Target: Hpt domain-containing protein from Eubacteriales, residues numbered from the start of the chain shown: MLKFLEDKSCGLLRTSMAEKNYEEAFRAAHTIKGVCQNLRFTRLGKSSSRLSDALHHGWTPEADTLLEQVRADHLAVTAAIRTFQEECEGE

Starting binder, a nanobody, numbered straight along its own chain rather than by an antibody scheme: EVQLQASGGGLVQAGGSLRLSCAASGSLSNYNVLAWYRQSPGKERELVAKSLGTLTRYADSVKGRFTISNDAAKNTVDLQMNSLKPEDTAVYYCNAGGLYPGPDGYTSEDVWGQGTQVTVSS

Predicted starting complex, target first:
Amino acid sequence: MLKFLEDKSCGLLRTSMAEKNYEEAFRAAHTIKGVCQNLRFTRLGKSSSRLSDALHHGWTPEADTLLEQVRADHLAVTAAIRTFQEECEGE
Amino acid sequence: EVQLQASGGGLVQAGGSLRLSCAASGSLSNYNVLAWYRQSPGKERELVAKSLGTLTRYADSVKGRFTISNDAAKNTVDLQMNSLKPEDTAVYYCNAGGLYPGPDGYTSEDVWGQGTQVTVSS
Repeated sequence: MLKFLEDKSCGLLRTSMAEKNYEEAFRAAHTIKGVCQNLRFTRLGKSSSRLSDALHHGWTPEADTLLEQVRADHLAVTAAIRTFQEECEGE
Repeated sequence: EVQLQASGGGLVQAGGSLRLSCAASGSLSNYNVLAWYRQSPGKERELVAKSLGTLTRYADSVKGRFTISNDAAKNTVDLQMNSLKPEDTAVYYCNAGGLYPGPDGYTSEDVWGQGTQVTVSS
């Protein structure tokens, strides 16, 4: 089972950004980046890295736009994995 | 727009090996699924191998003999073909597919490379 689908960091990222908890948001984005590096999800890895960098020293004006990019990329990867996994498992 | 170019085909004896390479003119990071297909004369194109990050799947007929891989540094997706059989004779095509939503610079359309002929003699 792919660790990506079990990881809660995308939900945590959304919640922490809404609560303006930018230290937690940074850690969540950094976690997504690390998972993507291990699994070689290049596009989501790039977008999460950019958001992580933008949050490193607190909130920046670009953070909301970068969050939306990470959410879109995460949804695309999630959908692709579910389709791919169903075909591969033959269940 | 990404363009794909498959290479590495040729004539090889049964039991031999070939490595196909698919080079992209732009970044492959916009595509989630990278794949190799093949088509023999008079037959429909069939999946040989596909990858999604570190996940891979192979047609039953090539499992254990073929390996799909990508090299982000070279911006390529390769197919290592070992223990080749005459029934592996086909034109091989690479494919990049995306499942990214929306029109805002994302693409949902597959991109195909030109084919490369693989011929395996007995």

Every structure and every binding outcome described here is computed, not measured in a laboratory.

Trial 1. Tighter or looser binding after Asn30Asp together with Tyr106Leu?

Result: Neither, really; the variant is predicted to bind about as well as the reference, which stays unchanged. Residue 30 lies in the binder's first CDR loop, where Asn30 hydrogen-bonds to the target's Arg43. Asp30 instead packs against Phe41 and Thr42, and its side chain hydrogen-bonds to the backbone of Thr42 and Arg43. In the third CDR loop, Tyr106 makes only slight contact with Ala72 and Asp73, while Leu106 packs against Ala76. The whole binder also shifts: its Tyr31 now meets Arg43 and Asp73, but its Tyr100 lets go of Arg43. These gains and losses may roughly cancel.

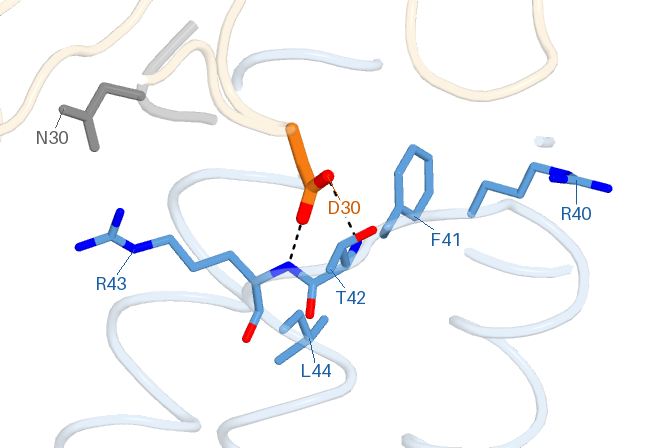
Asn30Asp beside target residues Phe41, Thr42 and Arg43, with the old side chain in gray, the new one in orange and the target in blue. Dashes in these pictures mark polar contacts in a single prediction; the text counts only contacts that most of the models share.

Trial 2. Predict the outcome of Lys50Asn plus Tyr100Arg on complex formation with the target.

Result: Complex formation is predicted to be disfavoured, and the reference stays. Lys50, in the second CDR loop, packs against the target's Phe84 and forms a salt bridge with Glu87. Tyr100, in the third, packs against Arg43, Asp73 and Ala76. The model cannot place the double variant reliably, so its new contacts cannot be read. A likely factor is charge: Asn50 cannot pair with Glu87 as a lysine does, and Arg100 brings a positive charge towards Arg43. The trial does not separate the two mutations.

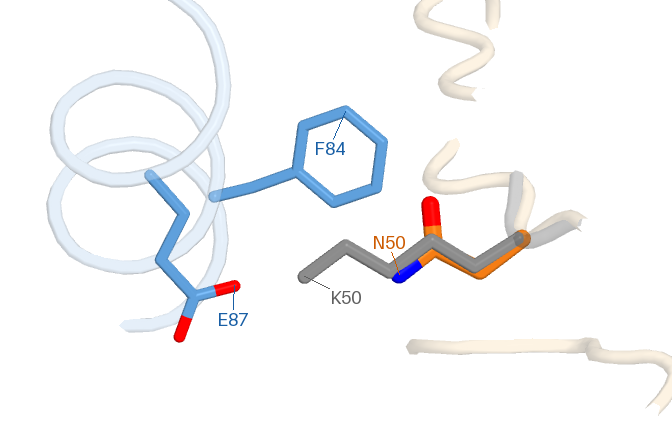
Lys50Asn near target residues Phe84 and Glu87, with the variant superimposed on the earlier design's position.

Trial 3. In what direction, if any, would Leu52Ile and Arg57His together move binding to the target?

Result: Downward, according to the prediction; the reference is kept. Both residues belong to the second CDR loop. Leu52 sits in a greasy patch of the target made by Phe41, Ala80, Ile81 and Phe84, and Arg57 packs against Phe84 and Cys88. With both changed, the modelled complex is too uncertain to show what replaces those contacts. Isoleucine is as greasy as leucine but branches closer to the backbone, so the shape of the side chain at 52 may matter. Histidine at 57 could equally be responsible.

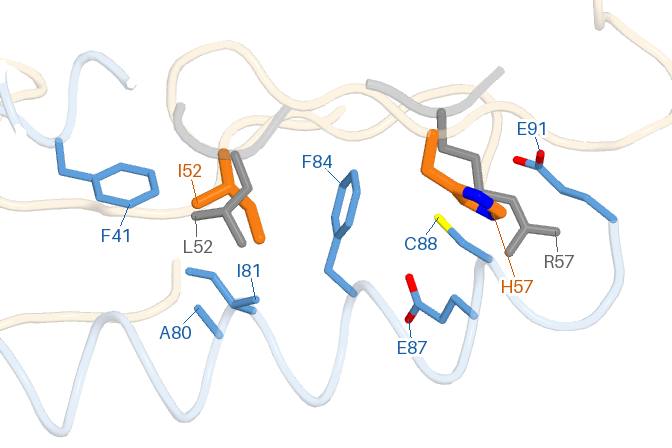
Leu52Ile and Arg57His near target residues Phe41, Ile81, Phe84 and Cys88.

Trial 4. When you have a moment, I would like to know how the Gly53Leu, Tyr100Thr variant compares with the running best in its affinity for the target.

Result: It falls short of the reference in predicted affinity, and the reference carries on. Gly53, in the second CDR loop, only grazes the target's Leu39, Arg40 and Phe41. Tyr100 does more, packing against Arg43, Asp73 and Ala76. No dependable arrangement emerges for the variant. Threonine is much smaller than tyrosine and has no aromatic ring, so it probably cannot cover the same surface. Whether Leu53 also does harm is left open.

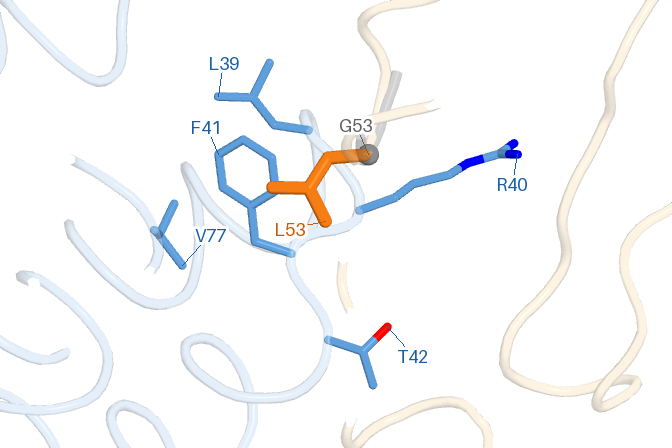
Gly53Leu beside target residues Leu39, Arg40 and Phe41, with the variant superimposed on the earlier design's position.

Trial 5. Tighter or looser binding after Lys50Asn together with Thr54Tyr?

Result: Looser, by prediction, so the reference does not change. Lys50 again gives up its position beside Phe84 and its salt bridge with Glu87. Thr54, in the same CDR loop, packs against the target's Leu39 and Arg40, while its backbone hydrogen-bonds to the backbone of Leu39. The variant's placement is unclear, so the fate of that backbone link is unknown. Tyrosine is far bulkier than threonine and may not fit where the two chains run so close, but the loss of Lys50 clouds the reading.

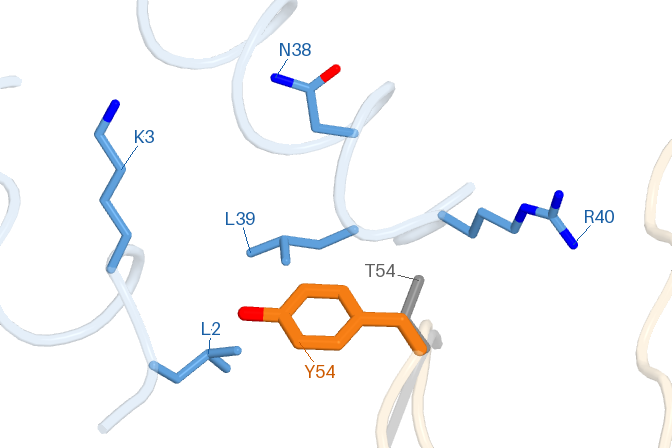
Thr54Tyr near target residues Asn38, Leu39 and Arg40, with the variant superimposed on the earlier design's position.

Trial 6. Predict the outcome of Gly53Val plus Leu99Ile on complex formation with the target.

Result: Complex formation is predicted to be disfavoured; the reference remains in place. Gly53 has no side chain and lies lightly against Leu39, Arg40 and Phe41. Leu99, in the third CDR loop, just brushes Ala76. Neither is a major contact, yet the variant no longer settles into a trustworthy pose. Valine adds bulk at a close approach between the chains, which may push them apart. Leu99Ile keeps a greasy side chain of the same size, but its share in the result is unknown.

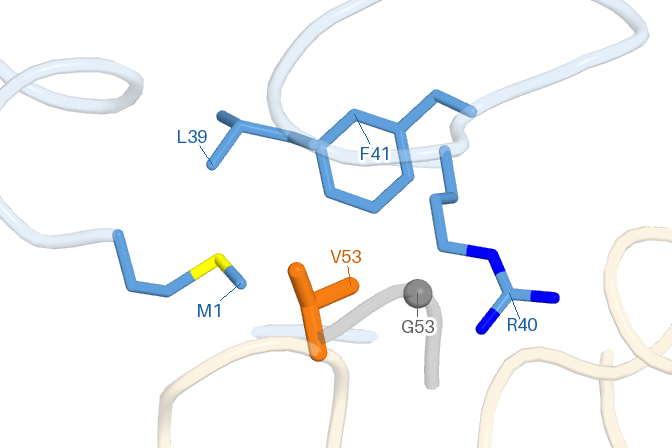
Gly53Val facing target residues Leu39, Arg40 and Phe41.

Trial 7. In what direction, if any, would Gly53Ser and Leu55Gly together move binding to the target?

Result: Downward, as modelled, and the reference stands. Ser53 is a small, polar replacement for a glycine that only skims Leu39, Arg40 and Phe41. Leu55, also in the second CDR loop, packs against the target's Phe84, and glycine removes that side chain altogether. The prediction gives no firm position for the variant. Losing a greasy partner for Phe84 is a plausible cause, though the pairing does not clear Ser53.

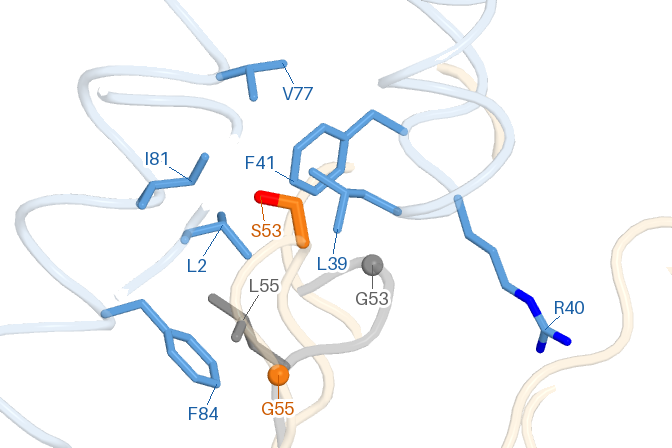
Gly53Ser and Leu55Gly near target residues Leu39, Arg40, Phe41 and Phe84, with the variant superimposed on the earlier design's position.

Trial 8. When you have a moment, I would like to know how the Arg57Lys, Tyr100Glu variant compares with the running best in its affinity for the target.

Result: It falls short of the reference in computed affinity, and is not carried forward. Lys57 keeps the positive charge of Arg57, which packs against Phe84 and Cys88. Glu100 is a bigger change: it replaces an aromatic ring that touches Arg43, Asp73 and Ala76 with a negative charge. The new contacts cannot be resolved. Glutamate might attract Arg43 but would repel Asp73, and it lacks the ring's broad packing surface, which may be what counts.

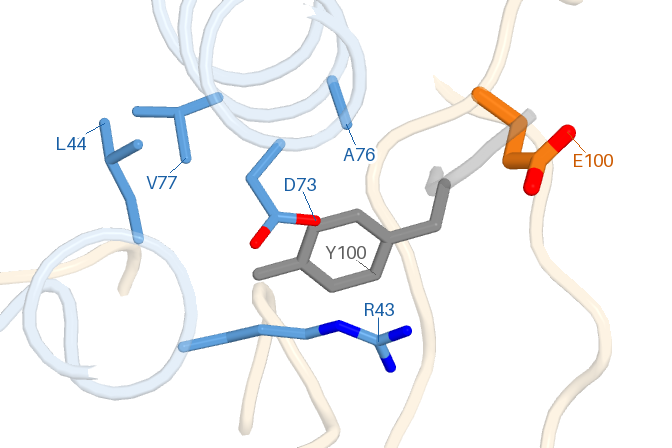
Tyr100Glu near target residues Arg43, Asp73 and Ala76, with the variant superimposed on the earlier design's position.

Trial 9. Tighter or looser binding after Lys50Glu together with Arg57Gly?

Result: Looser, the model predicts; the reference is retained. Lys50 pairs with the target's Glu87 and packs against Phe84, while Arg57 lies against Phe84 and Cys88. Glu50 reverses the charge, and Gly57 takes away a long side chain. No confident arrangement replaces them. Two negative charges, Glu50 and Glu87, would be expected to repel each other. The missing Arg57 side chain may add to the loss, and the trial cannot apportion it.

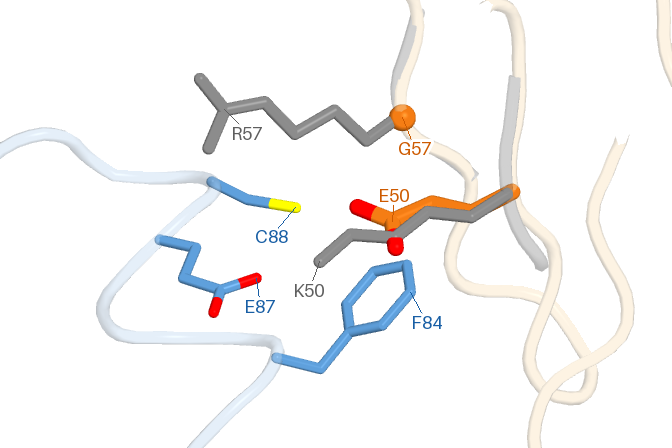
Lys50Glu and Arg57Gly near target residues Phe84, Glu87 and Cys88, with the variant superimposed on the earlier design's position.

Trial 10. Predict the outcome of Asn30Gln plus Leu99Tyr on complex formation with the target.

Result: Complex formation is predicted to be favoured, and both mutations are carried forward in the reference. The contacts at the mutated positions do not explain why. Asn30 hydrogen-bonds to Arg43, whereas the side chain of Gln30 barely reaches it. Leu99 lightly touches Ala76, and Tyr99 shows no lasting contact of its own. Elsewhere, the binder's Tyr106 begins to pack against Ala79, while Tyr100 loses its packing on Arg43. The gain belongs to the pair, not to either mutation alone.

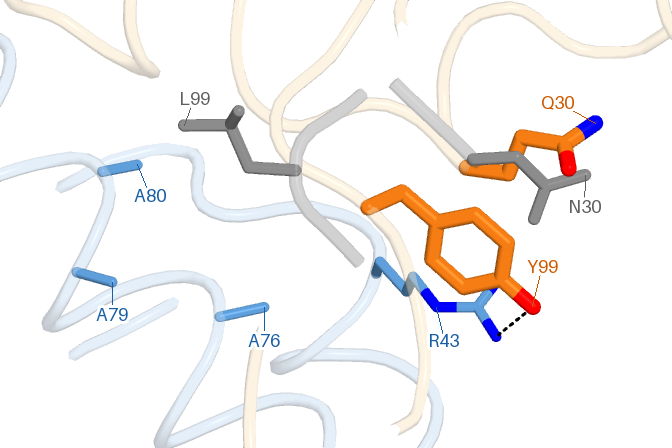
Asn30Gln and Leu99Tyr near target residues Arg43, Ala76 and Ala79.

Trial 11. In what direction, if any, would Thr54Trp and Tyr106Ile together move binding to the target?

Result: Downward, in the prediction, so the reference keeps Thr54 and Tyr106. Thr54 still packs against Leu39 and Arg40 and holds its backbone link to Leu39. Tyr106 packs against Ala79. The variant has no well-defined pose. Tryptophan is the largest side chain of all and may be too big for the space beside Leu39 and Arg40, as tyrosine may be. Ile106 also gives up an aromatic ring, so the blame cannot be assigned with certainty.

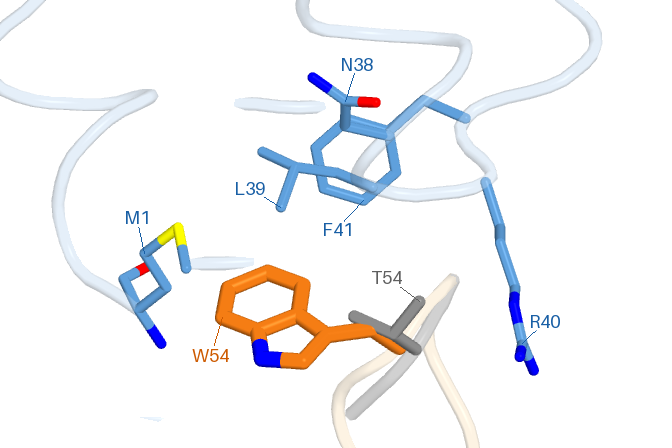
Thr54Trp near target residues Asn38, Leu39 and Arg40.

Trial 12. When you have a moment, I would like to know how the Arg57Lys, Tyr106Leu variant compares with the running best in its affinity for the target.

Result: It matches the reference closely in predicted affinity, and the reference is left as it is. Lys57 packs against Phe84 and Cys88 just as Arg57 does. Leu106 moves its packing from Ala79 to Leu75 and Ala76, exchanging one small greasy patch for another. Lysine and arginine are both long and positively charged, which probably explains why the swap at 57 is tolerated here.

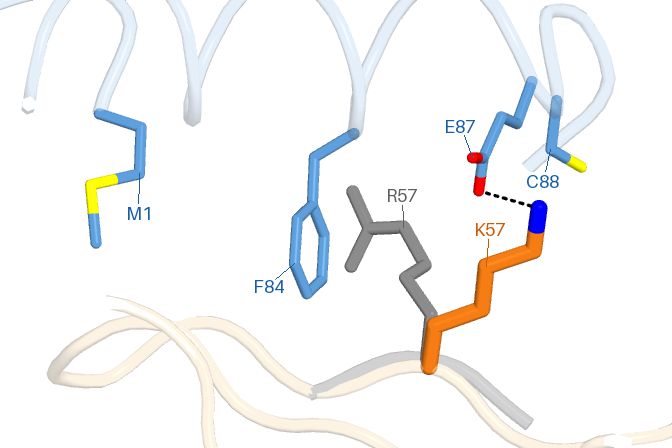
Arg57Lys near target residues Phe84 and Cys88.

Trial 13. Tighter or looser binding after Thr54Ile together with Gly98Ala?

Result: Tighter, and by a large predicted margin; the reference now includes both mutations. Ile54 keeps everything Thr54 has: the packing on Leu39 and Arg40 and the backbone-to-backbone hydrogen bond with Leu39. Residue 98, in the third CDR loop, trades a faint touch on Ala76 for one on Arg43. Nearby, the binder's Asn32 now packs against Ala80, and the backbone of Tyr99 hydrogen-bonds to Arg43. Isoleucine is greasier than threonine yet still modest in size, which may suit Leu39, but Gly98Ala may contribute too.

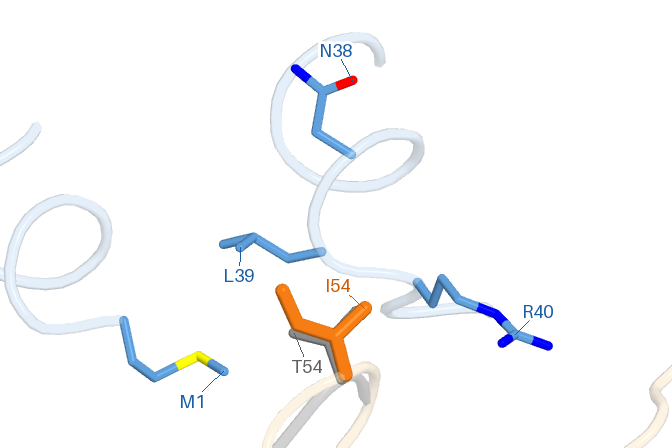
Thr54Ile near target residues Leu39 and Arg40.

Trial 14. Predict the outcome of Gln30Arg plus Gly53Tyr on complex formation with the target.

Result: Complex formation is predicted to be strongly disfavoured, and the reference is unchanged. In the reference, the backbone of Gln30 hydrogen-bonds to Arg43, and Gly53 still only skims Leu39, Arg40 and Phe41. The variant cannot be placed with any assurance. Arg30 would bring a positive charge close to Arg43, and like charges repel. Tyr53 puts a large ring where there was no side chain, so either mutation could be costly.

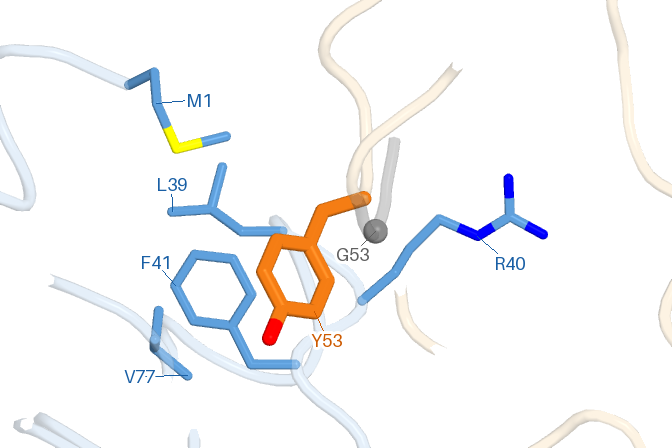
Gly53Tyr near target residues Leu39, Arg40 and Phe41.

Trial 15. In what direction, if any, would Asn32Tyr and Gly105Arg together move binding to the target?

Result: Downward, and far so in the prediction; the reference holds. Asn32, in the first CDR loop, packs against Ala76 and Ala80. Tyr32 appears well occupied: it packs against Phe41, Val77 and Ala80, and its side chain hydrogen-bonds to the backbone of Leu44. Gly105, in the third loop, grazes Leu75, while Arg105 finds no stable partner. The contacts do not account for so large a loss, a reminder that more contacts at one residue need not mean better predicted binding.

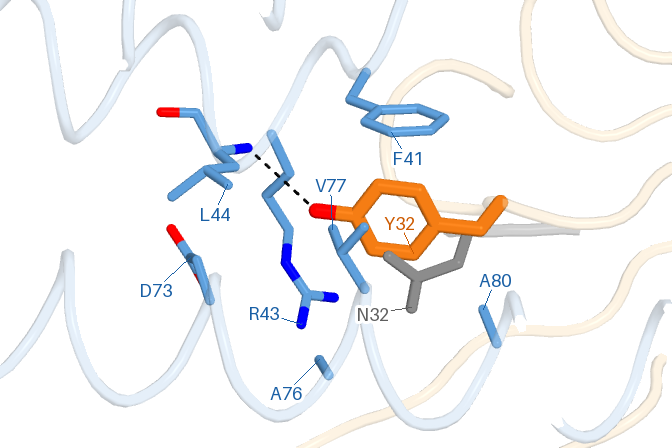
Asn32Tyr near target residues Phe41, Leu44, Val77 and Ala80.

Trial 16. When you have a moment, I would like to know how the Ala98Leu, Tyr106Leu variant compares with the running best in its affinity for the target.

Result: It falls far short of the reference in predicted affinity, so neither mutation is adopted. Leu98 packs against Arg43, which Ala98 merely touches, and Leu106 keeps the packing on Ala79. The binder's Tyr100 and Pro101 gain contacts with Ala76 and Leu75. Against this, Tyr99 loses its backbone hydrogen bond to Arg43 and its packing on Ala76 and Ala79. The bulkier Leu98 may displace its neighbour Tyr99, though the pair was not tested apart.

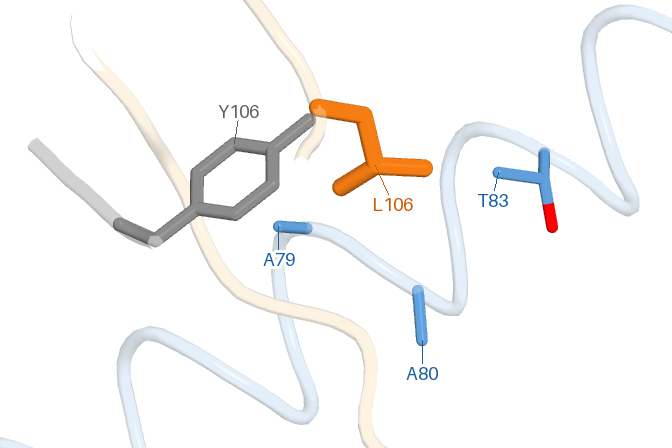
Tyr106Leu near target residue Ala79, with the earlier binder superimposed on the new position.

Trial 17. Tighter or looser binding after Thr56Gly together with Pro101Tyr?

Result: Looser, by prediction, and the reference is kept. Thr56, in the second CDR loop, touches Phe84 only lightly, and Gly56 does the same. Pro101, in the third, packs against Ala72; Tyr101 keeps that contact and adds Leu75. Nothing in these contacts explains the decline. Glycine and the loss of proline could both make their loops more flexible, which is one possible reason.

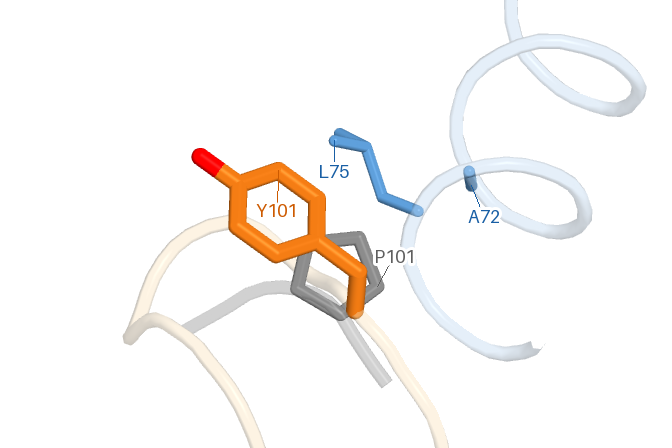
Pro101Tyr near target residues Ala72 and Leu75.

Trial 18. Predict the outcome of Val33Ile plus Gly97Leu on complex formation with the target.

Result: Complex formation is predicted to be favoured, and both mutations join the reference. Val33, at the end of the first CDR loop, barely meets Ala80, whereas Ile33 packs against Ala80, Thr83 and Phe84. Gly97 has no steady contact, and Leu97 adds a light one with Thr83. Around them, Asn32 hydrogen-bonds to Arg43, Tyr99 hydrogen-bonds to Thr83, and Leu55 shifts its packing from Met1 to Leu2. The extra greasy bulk of Ile33 probably fills space beside Phe84, but the benefit is shared with Gly97Leu.

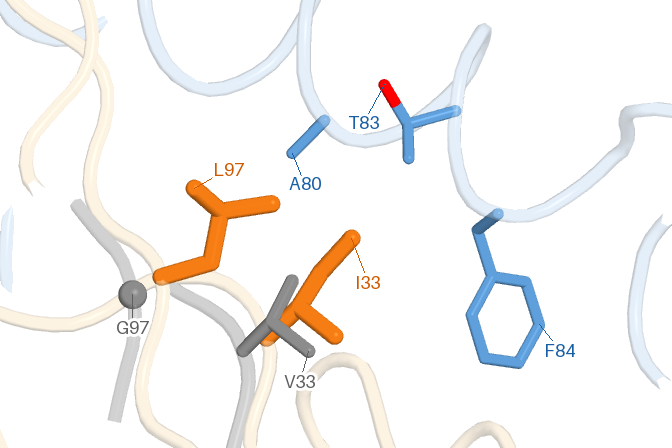
Val33Ile and Gly97Leu near target residues Ala80, Thr83 and Phe84.

The best design overall is this last reference, predicted to bind far better than the starting binder. It carries Asn30Gln, Val33Ile, Thr54Ile, Gly97Leu, Gly98Ala and Leu99Tyr: EVQLQASGGGLVQAGGSLRLSCAASGSLSQYNILAWYRQSPGKERELVAKSLGILTRYADSVKGRFTISNDAAKNTVDLQMNSLKPEDTAVYYCNALAYYPGPDGYTSEDVWGQGTQVTVSS

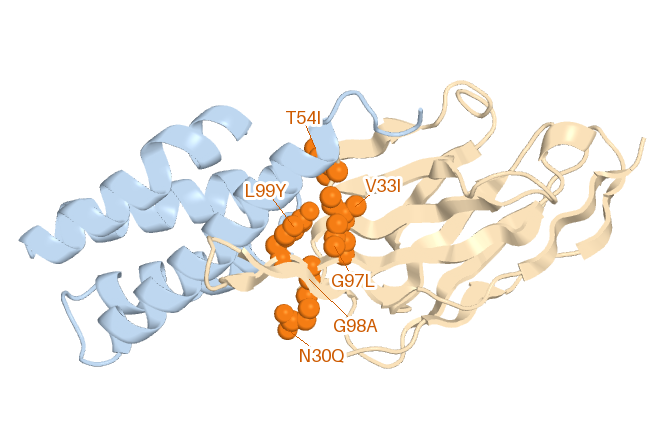
The complete final complex, with the target in pale blue, the binder in pale orange and the side chains that differ from the start shown as orange spheres.

What does this target want from a binder? The predictions favour greasy side chains from the first two CDR loops over the patch around Phe41, Ala80, Ile81 and Phe84. Leu52, Leu55 and Ile33 fill that role, and replacing Leu52 or Leu55 accompanies a loss each time. At 54, a medium-sized greasy residue beside Leu39 looks best; the variants with tyrosine or tryptophan there fare worse. Position 53 is best left as glycine, since every variant that fills it loses, though always alongside another mutation.

Charge matters at the edges. A lysine at 50 suits the neighbourhood of Phe84 and Glu87, and in the final design its side chain hydrogen-bonds to the backbone of Phe84. Neutral or negative replacements at 50 all appear in weaker variants. A long, positive residue is advisable at 57, where lysine can stand in for arginine. Near Arg43, an added positive charge at 30 is best avoided.

In the third CDR loop, keep the aromatic ring at 100 and favour tyrosine at 99, which in the final design reaches Arg43, Ala76, Ala79, Ala80 and Thr83. Keep residue 98 small, because leucine there coincides with a large loss. Position 106 is more forgiving: leucine does no evident harm in two of its three pairings. Most of these mutations were tried in pairs, so each lesson is a lead to test singly, not a settled rule.